# Mutating a minibinder against a Burkholderiaceae thioesterase

The target is a thioesterase from Burkholderiaceae, possibly one domain of it: MSREPYSKTIVTRWADIDCNQHMRNSAYSDWATYVRSEWLNEAGFDVRTMVAANLAPVLFEERTRFLKEILLGEHVAIDLQLAGVNHDGSRFHMRQTFRRGDTPCAIYEIKGAWFDIALRRIVAPPPGLLEASDKLERTDDFAHLVSSRE

The starting design is a 79-residue minibinder: GSRVITIDELKDLLKDEDYDFDDEEFARYFKESVNERIKSVKGISVTLNDDGSITLTYYDEDGYRTMVTLSASARAFSR

Computed backbone of the complex, before any changes:
Amino acid sequence: MSREPYSKTIVTRWADIDCNQHMRNSAYSDWATYVRSEWLNEAGFDVRTMVAANLAPVLFEERTRFLKEILLGEHVAIDLQLAGVNHDGSRFHMRQTFRRGDTPCAIYEIKGAWFDIALRRIVAPPPGLLEASDKLERTDDFAHLVSSRE
Amino acid sequence: GSRVITIDELKDLLKDEDYDFDDEEFARYFKESVNERIKSVKGISVTLNDDGSITLTYYDEDGYRTMVTLSASARAFSR
């Protein structure tokens, strides 16, 4: 089973920039979420499909490390890698690196779980989504997660 | 909106049964993660967000500015 890199390139806009002309803190989360949403769309799990299945991702942690400033009008590649998953795929750790060329500018990470909205509990994702997750490139420090302590 | 709070205020929130944790796993993860970071890093700035999440801002061991937002609940999908 081969794994593939996943990445989207964005160009920063005025809405992304603070008064110091650097990408503002919330813009990192917004763009990272955009990239994950596009990955889900391409895997066949757009918002409408997930709502119909009572499926939602829930995040218990978002983490951003700021390495270098990102400026207005810069082209930034944002990837998506799997850093951890538990035995049934219900819990996940994903990492997204913001790059200007070869230079990493920020590292954004989430830890979360797939959640059934109607049952109000953590569930294994559908097989198609688990398969899509398995195709993601893994981080060098990838680790299997313990079920209740991600 | 959001407001900066002290470490002591944060510790009081973690003890306060009025603080709304709507899922036991999120509550445990939240409390453990806060306690580990308070113990392990210096100079943590704490922000209490309108949605009850907490943002911790600090410099990591390599000197990079780091922001961590911890959710107290799965309420983004509640109701």
């Amino acid at each position: 089973m081969s794994r593939e890199p996943y990445s989207k390139t964005i160009v920063t806009r005025w809405a992304d920039i603070d008064c110091n002309q650097h990408m503002r803190n919330s813009a990192y989360s917004d763009w990272a979420t955009y990239v994950r949403s596009e990955w889900l769309n391409e895997a066949g799990f757009d918002v409408r499909t997930m709502v119909a299945a009572n499926l939602a991702p829930v995040l218990f942690e978002e983490r951003t490390r700021f390495l270098k400033e990102i400026l207005l009008g810069e082209h930034v590649a944002i990837d998506l890698q799997l850093a951890g998953v538990n035995h049934d795929g219900s819990r996940f750790h994903m990492r997204q690196t913001f790059r200007r060329g070869d230079t990493p500018c920020a590292i954004y990470e989430i830890k979360g779980a797939w959640f059934d909205i109607a049952l109000r509990r953590i569930v294994a994702p559908p097989p198609g989504l688990l398969e899509a997750s398995d195709k993601l490139e893994r981080t060098d420090d990838f680790a299997h997660l313990v079920s209740s302590r991600e | 909106g959001s407001r900066v709070i002290t470490i002591d205020e944060l510790k009081d929130l973690l003890k306060d049964e009025d603080y709304d944790f709507d899922d036991e796993e999120f509550a445990r993860y939240f409390k453990e993660s806060v306690n580990e970071r308070i113990k392990s890093v210096k100079g943590i700035s704490v922000t209490l967000n309108d949605d009850g999440s907490i943002t911790l801002t600090y410099y990591d061991e390599d000197g990079y500015r780091t922001m961590v937002t911890l959710s107290a609940s799965a309420r983004a999908f509640s109701r």

The site centers on a target strand running from about A56 to F66. The binder's third strand pairs with it through backbone hydrogen bonds to target F60, E62, T64 and F66, while the binder's second helix lies against target V58 to E61.

All structures and binding changes here are a computational model's predictions, not observations. Each design is compared with the working design, meaning the best so far, whose mutations carry forward.

## 1. E25D, S73A, R79Q

Binder E25 forms a salt bridge with target R91, S73 has no stable contact, and R79 grazes target R120. The modelled interface deteriorates, so the starting design stays. D25 keeps the salt bridge, and A73 and Q79 make no lasting contact. Binder T66 and A74 lose their packing on target R65 and F115, which may contribute, though no single mutation can be blamed.

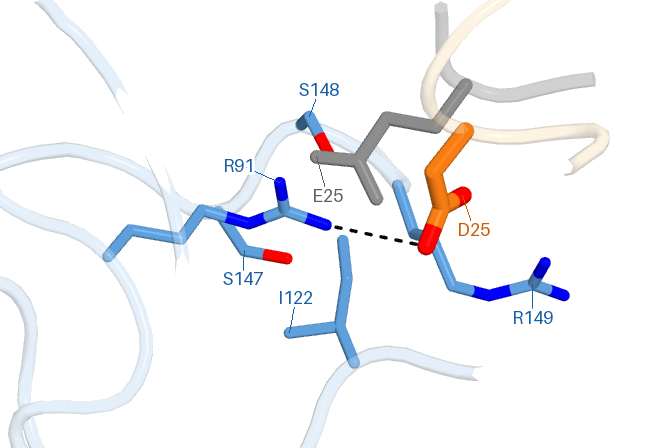
E25D near target R91 and I122, with the old side chain gray, the new one orange and target residues blue. These views use one predicted model apiece and draw its polar contacts as dashes; the text counts only contacts that most of the models share.

## 2. S73A, F77W

Binder S73 is free of the target, while F77 rests on target A56, P57 and V58. The pair is predicted to be neutral and is dropped. A73 only brushes target L59, but W77 enters a mostly hydrophobic pocket of target R36, L40, P57, L59, F92, M94 and I110. The contacts don't explain why this brings no gain.

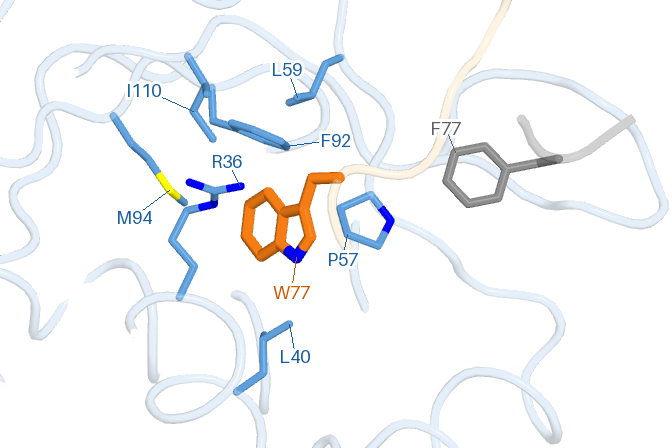
F77W among target R36, L40, L59 and F92, with the old binder superimposed on the new pose.

## 3. R37Y, A74L, F77W

Binder R37 forms a salt bridge with target E61 but sits near the like charge of target R63. A74 touches target F115, and F77 lies on target A56 to V58. Predicted binding is improved, and this becomes the working design.

Y37 hydrogen-bonds to and packs against target E61, L74 stays on target F115, and W77 here touches only target V58. Relieving charge repulsion and enlarging a hydrophobic side chain are both plausible reasons.

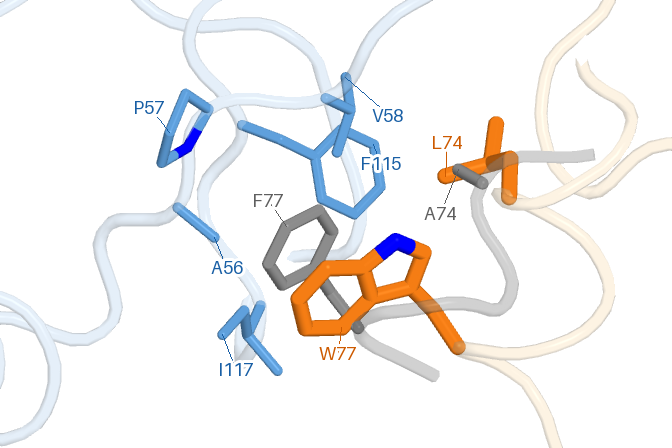
F77W and A74L beside target P57, V58 and F115.

## 4. F26Y, E32Q, M67K

Binder F26 packs on target V58 and F60, E32 skims target R149, and M67 lies against target N25 and F66. This design is less likely to bind, by the model, and is set aside. Y26 gains a hydrogen bond to the backbone of target F60 but leaves V58, and Q32 loses touch. K67 keeps only its backbone bond to target T64, so lost packing is a likely cost.

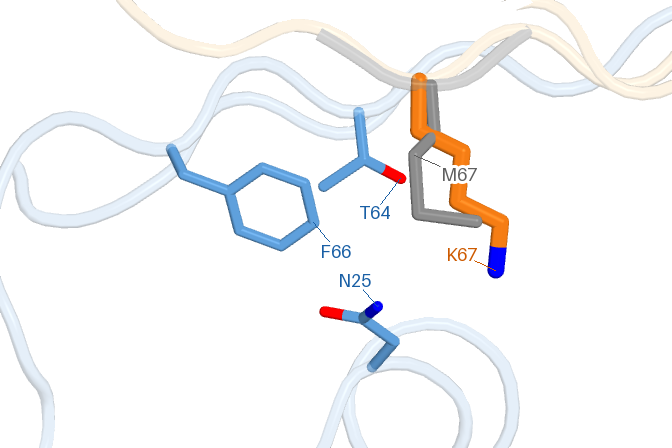
M67K beside target N25, T64 and F66.

## 5. D23T, S78W

Binder D23 and S78, both in loops, only graze target I122 and R120, respectively. The modelled interface improves, and both mutations carry forward.

T23 remains peripheral, but W78 covers target V47, M50, A56 and P57. Burying this hydrophobic patch under a large ring probably supplies the gain, although it isn't tested alone. In this working design, binder W77 also occupies the pocket seen in design 2.

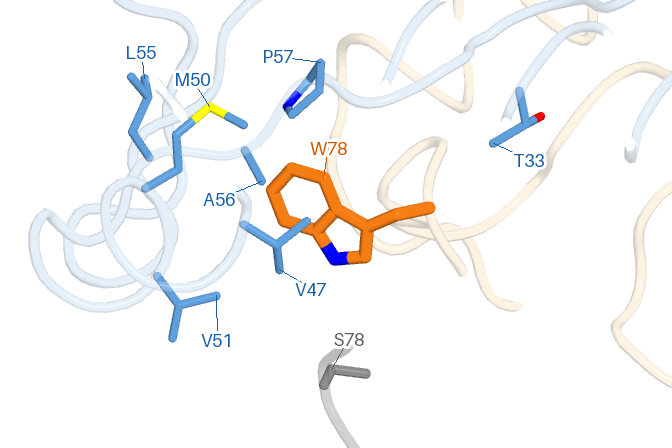
S78W near target V47, M50, A56 and P57, with the old binder superimposed on the new pose.

## 6. Y64S, R79N

Binder Y64 packs on target L67, and R79 hydrogen-bonds to target S29. Predicted binding is unchanged, and neither mutation is kept. S64 makes only glancing contact and N79 has no stable partner, suggesting that these interactions at the ends of the site contribute little.

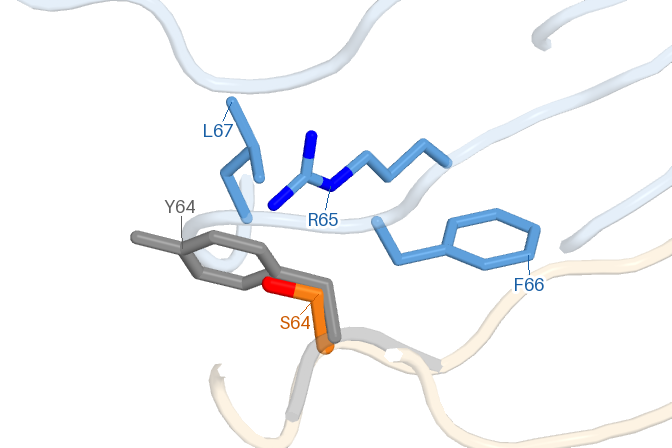
Y64S next to target R65, F66 and L67.

## 7. T23N, E32M, L74I

Binder T23 brushes target F115 and R120, E32 rests against target R149, and L74 packs on target V58 and F115. The combination is predicted to be strongly deleterious and is discarded. N23 and M32 come away from the target, and binder Y29 also loses target R149, while I74 keeps both partners. These modest changes don't account for so large a drop.

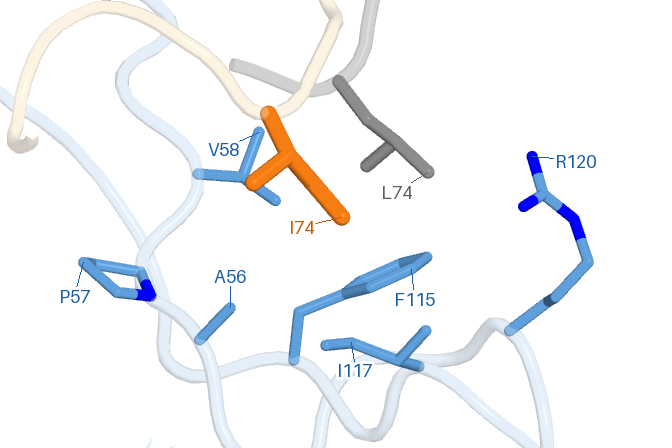
L74I near target V58, F115 and I117.

## 8. F26H, Y58N

Binder F26 sits on target V58 and F60, while Y58 just reaches target R63. The modelled interface is no better or worse, so the working design stands. H26 retains only target F60, and N58 has no lasting contact. Binder D22 trades its backbone bond to target R120 for a salt bridge. Position 26 apparently can give up its V58 contact.

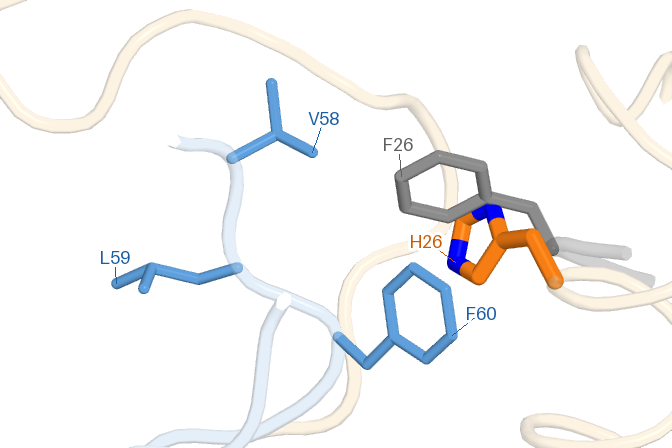
F26H against target V58, L59 and F60.

## 9. E32G, R65L

Binder E32 leans on target R149. Binder R65 hydrogen-bonds to target N25 and meets target F66 through both backbone pairing and packing. The mutations are predicted to be neutral and are not adopted. G32 scarcely reaches target R149, and L65 loses the N25 bond but keeps both F66 interactions, which are probably the more useful ones.

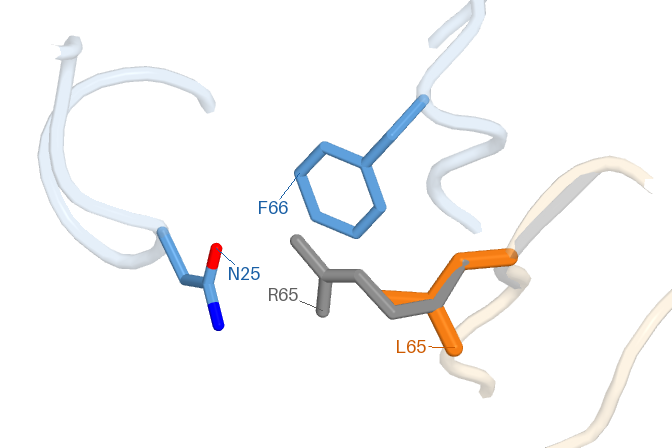
Binder R65L beside target N25 and F66.

## 10. E25Y, M67D, W77Q

Binder E25 touches target I122, M67 packs on target N25 and F66, and W77 fills the pocket around target L40 and F92. Predicted binding is reduced, so the working design stays. Y25 adds contacts with target F60 and R91, while D67 loses target N25. Q77 leaves the pocket for target V58 and L59. The empty pocket is a likely cause, though a carboxylate against target F66 may also hurt.

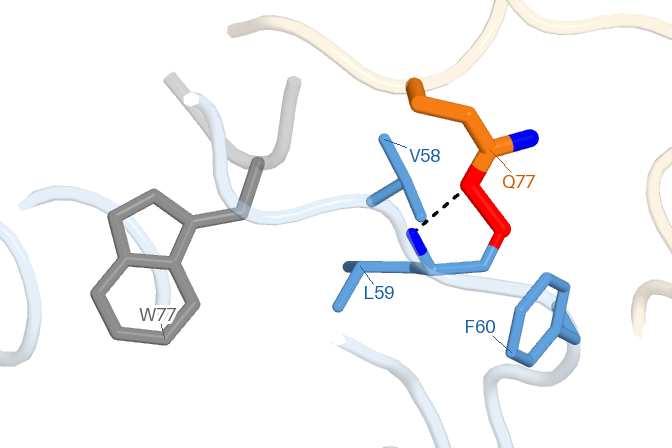
W77Q by target V58, L59 and F60, with the old binder superimposed on the new pose.

## 11. E25D, R75I, A76L

Binder E25 packs on target I122, and A76 skims target A56 to V58. R75 has a backbone bond to target L59 and a salt bridge to target E62. Predicted binding is unchanged, and nothing carries forward. D25 adds target F60, L76 still hardly engages, and I75 keeps only the backbone bond. The salt bridge seems dispensable, as exposed ones often are.

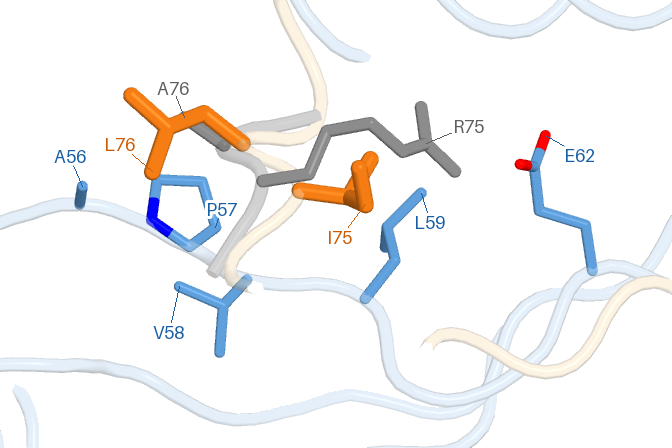
R75I and A76L along target A56 to L59 and E62.

## 12. Y29V, V68Y

Binder Y29 packs on target F60, E61 and R149 and hydrogen-bonds to E61. V68 lies against target E61 and R63. The modelled interface deteriorates, and the pair is dropped. V29 touches only target E61. Y68 gains a hydrogen bond to that glutamate, but binder Y37 loses its hold on it. The new tyrosine apparently cannot replace what the other two provided.

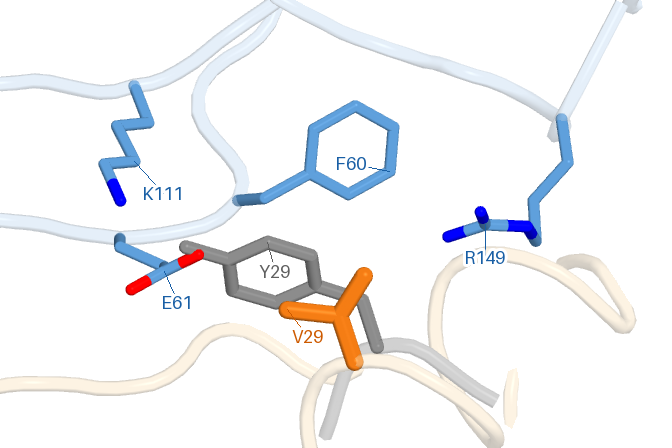
Y29V near target F60, E61, K111 and R149.

## 13. R65L, S71L

Binder R65 contacts target N25 and F66. S71 hydrogen-bonds to the backbone of target L59, and pairs with and packs on target F60. By the model, this design is about as likely to bind as the working design, which stays. L65 again loses target N25, and L71 swaps its L59 hydrogen bond for packing. Both keep their backbone pairing, which may explain the tolerance.

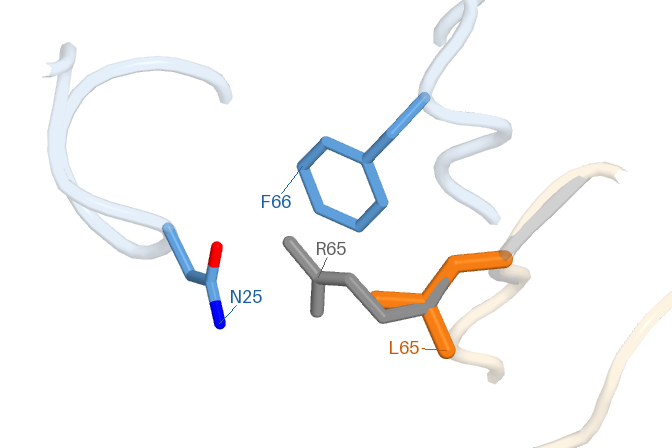
Binder R65L with target N25 and F66.

## 14. S71A, R79G

Binder S71 hydrogen-bonds to target L59 and F60, and R79 to target S29. The pair is predicted to be neutral and is not kept. A71 holds on to target F60 alone, and G79 makes no stable contact. In line with designs 6 and 13, neither polar side chain appears necessary.

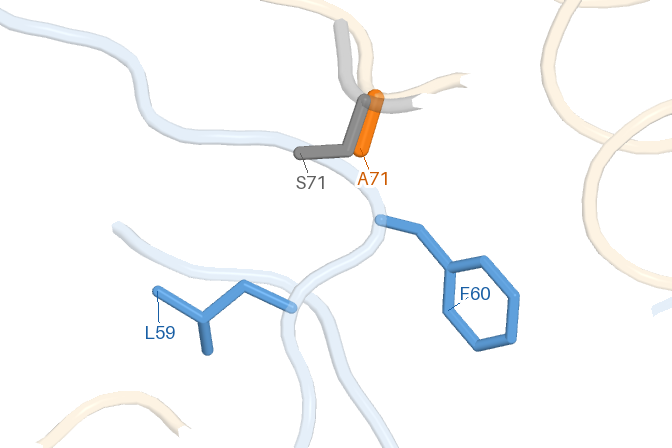
S71A beside target L59 and F60.

## 15. F26I, S33A

Binder F26 packs on target V58 and F60, and S33 lightly touches target E61. These mutations are predicted to be beneficial, giving a new working design.

I26 contacts only target F60, and A33 remains marginal. Elsewhere, binder L74 gains target I117 and R120, and binder Y58 hydrogen-bonds to target R63. The smaller isoleucine may let the binder settle differently, or alanine may stabilize the helix; the two effects aren't separated.

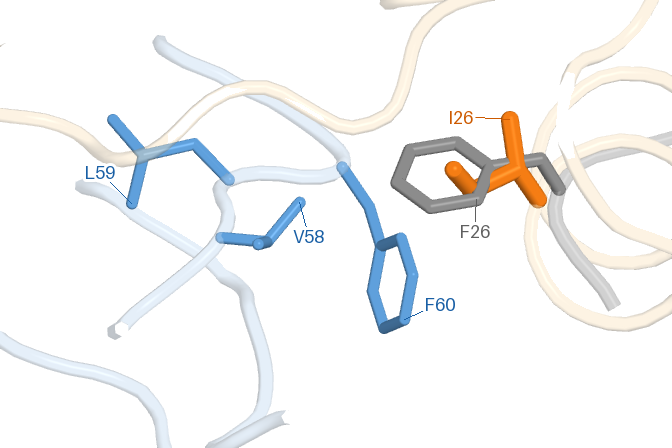
F26I against target V58, L59 and F60.

## 16. M67R, S73P, W77L

Binder M67 packs on target N25 and F66, S73 grazes target V58, and W77 sits in its pocket, hydrogen-bonded to target S37 and P57. Predicted binding is sharply reduced, and the design is discarded. R67 preserves methionine's contacts, P73 has none that last, and L77 abandons the pocket for target F115. Losing the buried indole probably matters, and proline may also distort the binder's short fourth strand.

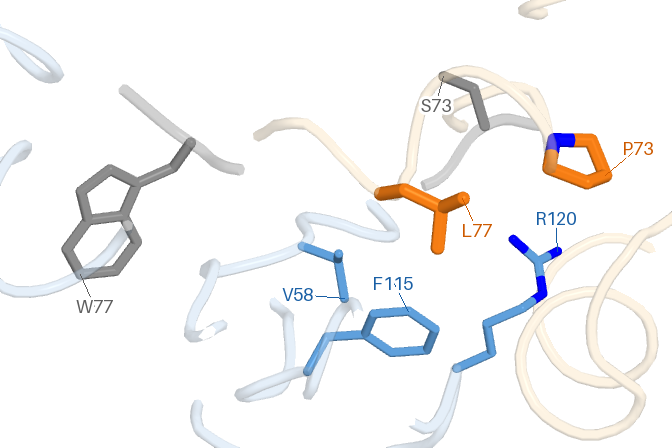
W77L and S73P near target V58, F115 and R120, with the old binder superimposed on the new pose.

## 17. D22W, L74R

Binder D22 makes a backbone hydrogen bond to target R120, and L74 packs on target V58, F115, I117 and R120. The modelled interface holds level, so the working design stays. R74 retains only target V58 and I117, while W22 keeps the backbone bond and spreads over all four residues. One mutation may be compensating for the other on a shared patch.

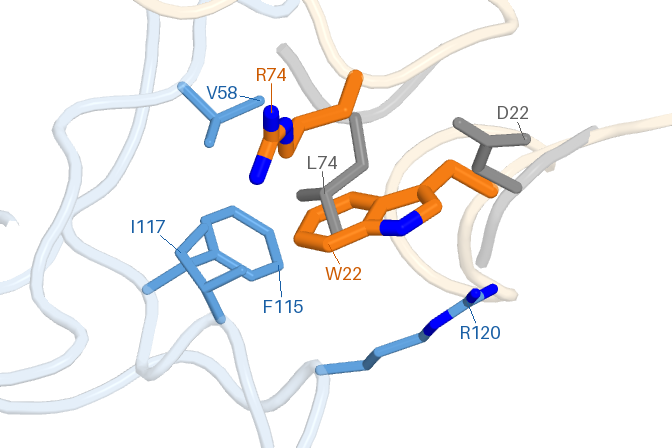
L74R and D22W around target V58, F115, I117 and R120.

## 18. I26F, W77F, W78S

Binder I26 touches target F60, W77 fills its pocket, and W78 covers the patch at target V47 and M50. All three revert to their starting residues. The result is less likely to bind, by the model, and is not adopted.

F26 regains target V58, but F77 reaches only target A56 and P57, and S78 has no stable contact. Binder L74 also loses target I117 and R120. Uncovering two hydrophobic surfaces is the likeliest reason.

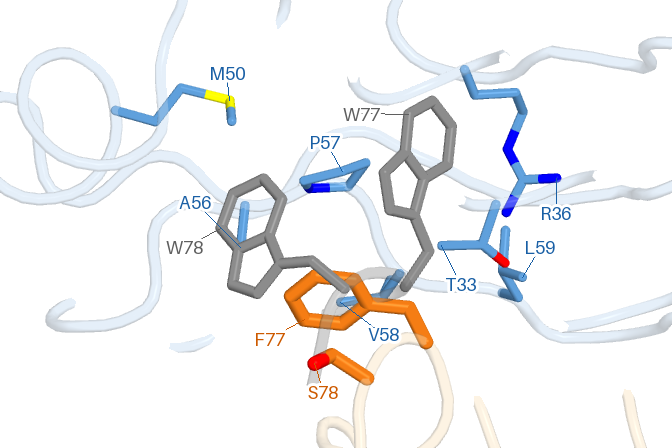
W77F and W78S near target R36, M50, A56 and P57.

## What this target wants

The best overall is design 15, carrying D23T, F26I, S33A, R37Y, A74L, F77W and S78W. Its modelled interface is confidently predicted and much improved over the start.

Its sequence is: GSRVITIDELKDLLKDEDYDFDTEEIARYFKEAVNEYIKSVKGISVTLNDDGSITLTYYDEDGYRTMVTLSASLRAWWR

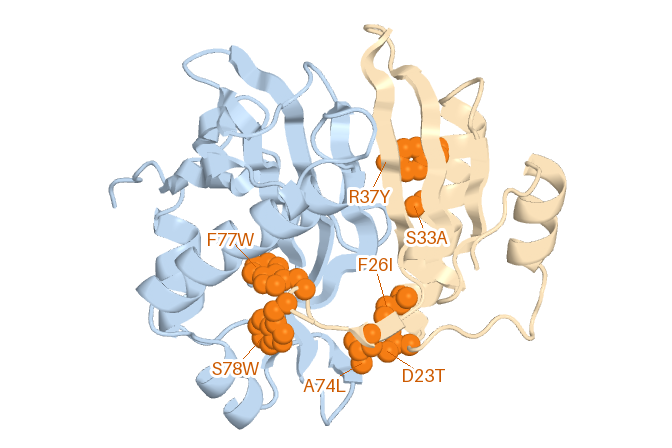
The final complex, with the target pale blue, the binder pale orange and the mutated side chains as orange spheres.

The predictions favor a binder strand, residues 65 to 71, paired with target F60 to F66 and flanked by hydrophobic packing. They favor tryptophan at binder 77, in the pocket around target L40, L59 and F92, together with tryptophan at 78, over target V47 and M50. Filling the pocket without the second ring brings no predicted gain in design 2.

Around target F60 and E61, the model favors isoleucine at binder 26 and tyrosines at 29 and 37, which combine packing with hydrogen bonds to the glutamate. The patch at target V58, F115 and I117 suits nonpolar cover, such as binder L74. Binder positions 64, 65, 71, 75 and 79 look tolerant.

The predictions argue against smaller residues at binder 29, 77 or 78, a charge in place of M67, and proline at 73. Each was tried only alongside other mutations, so the case is strongest where it recurs, at 67 and 77.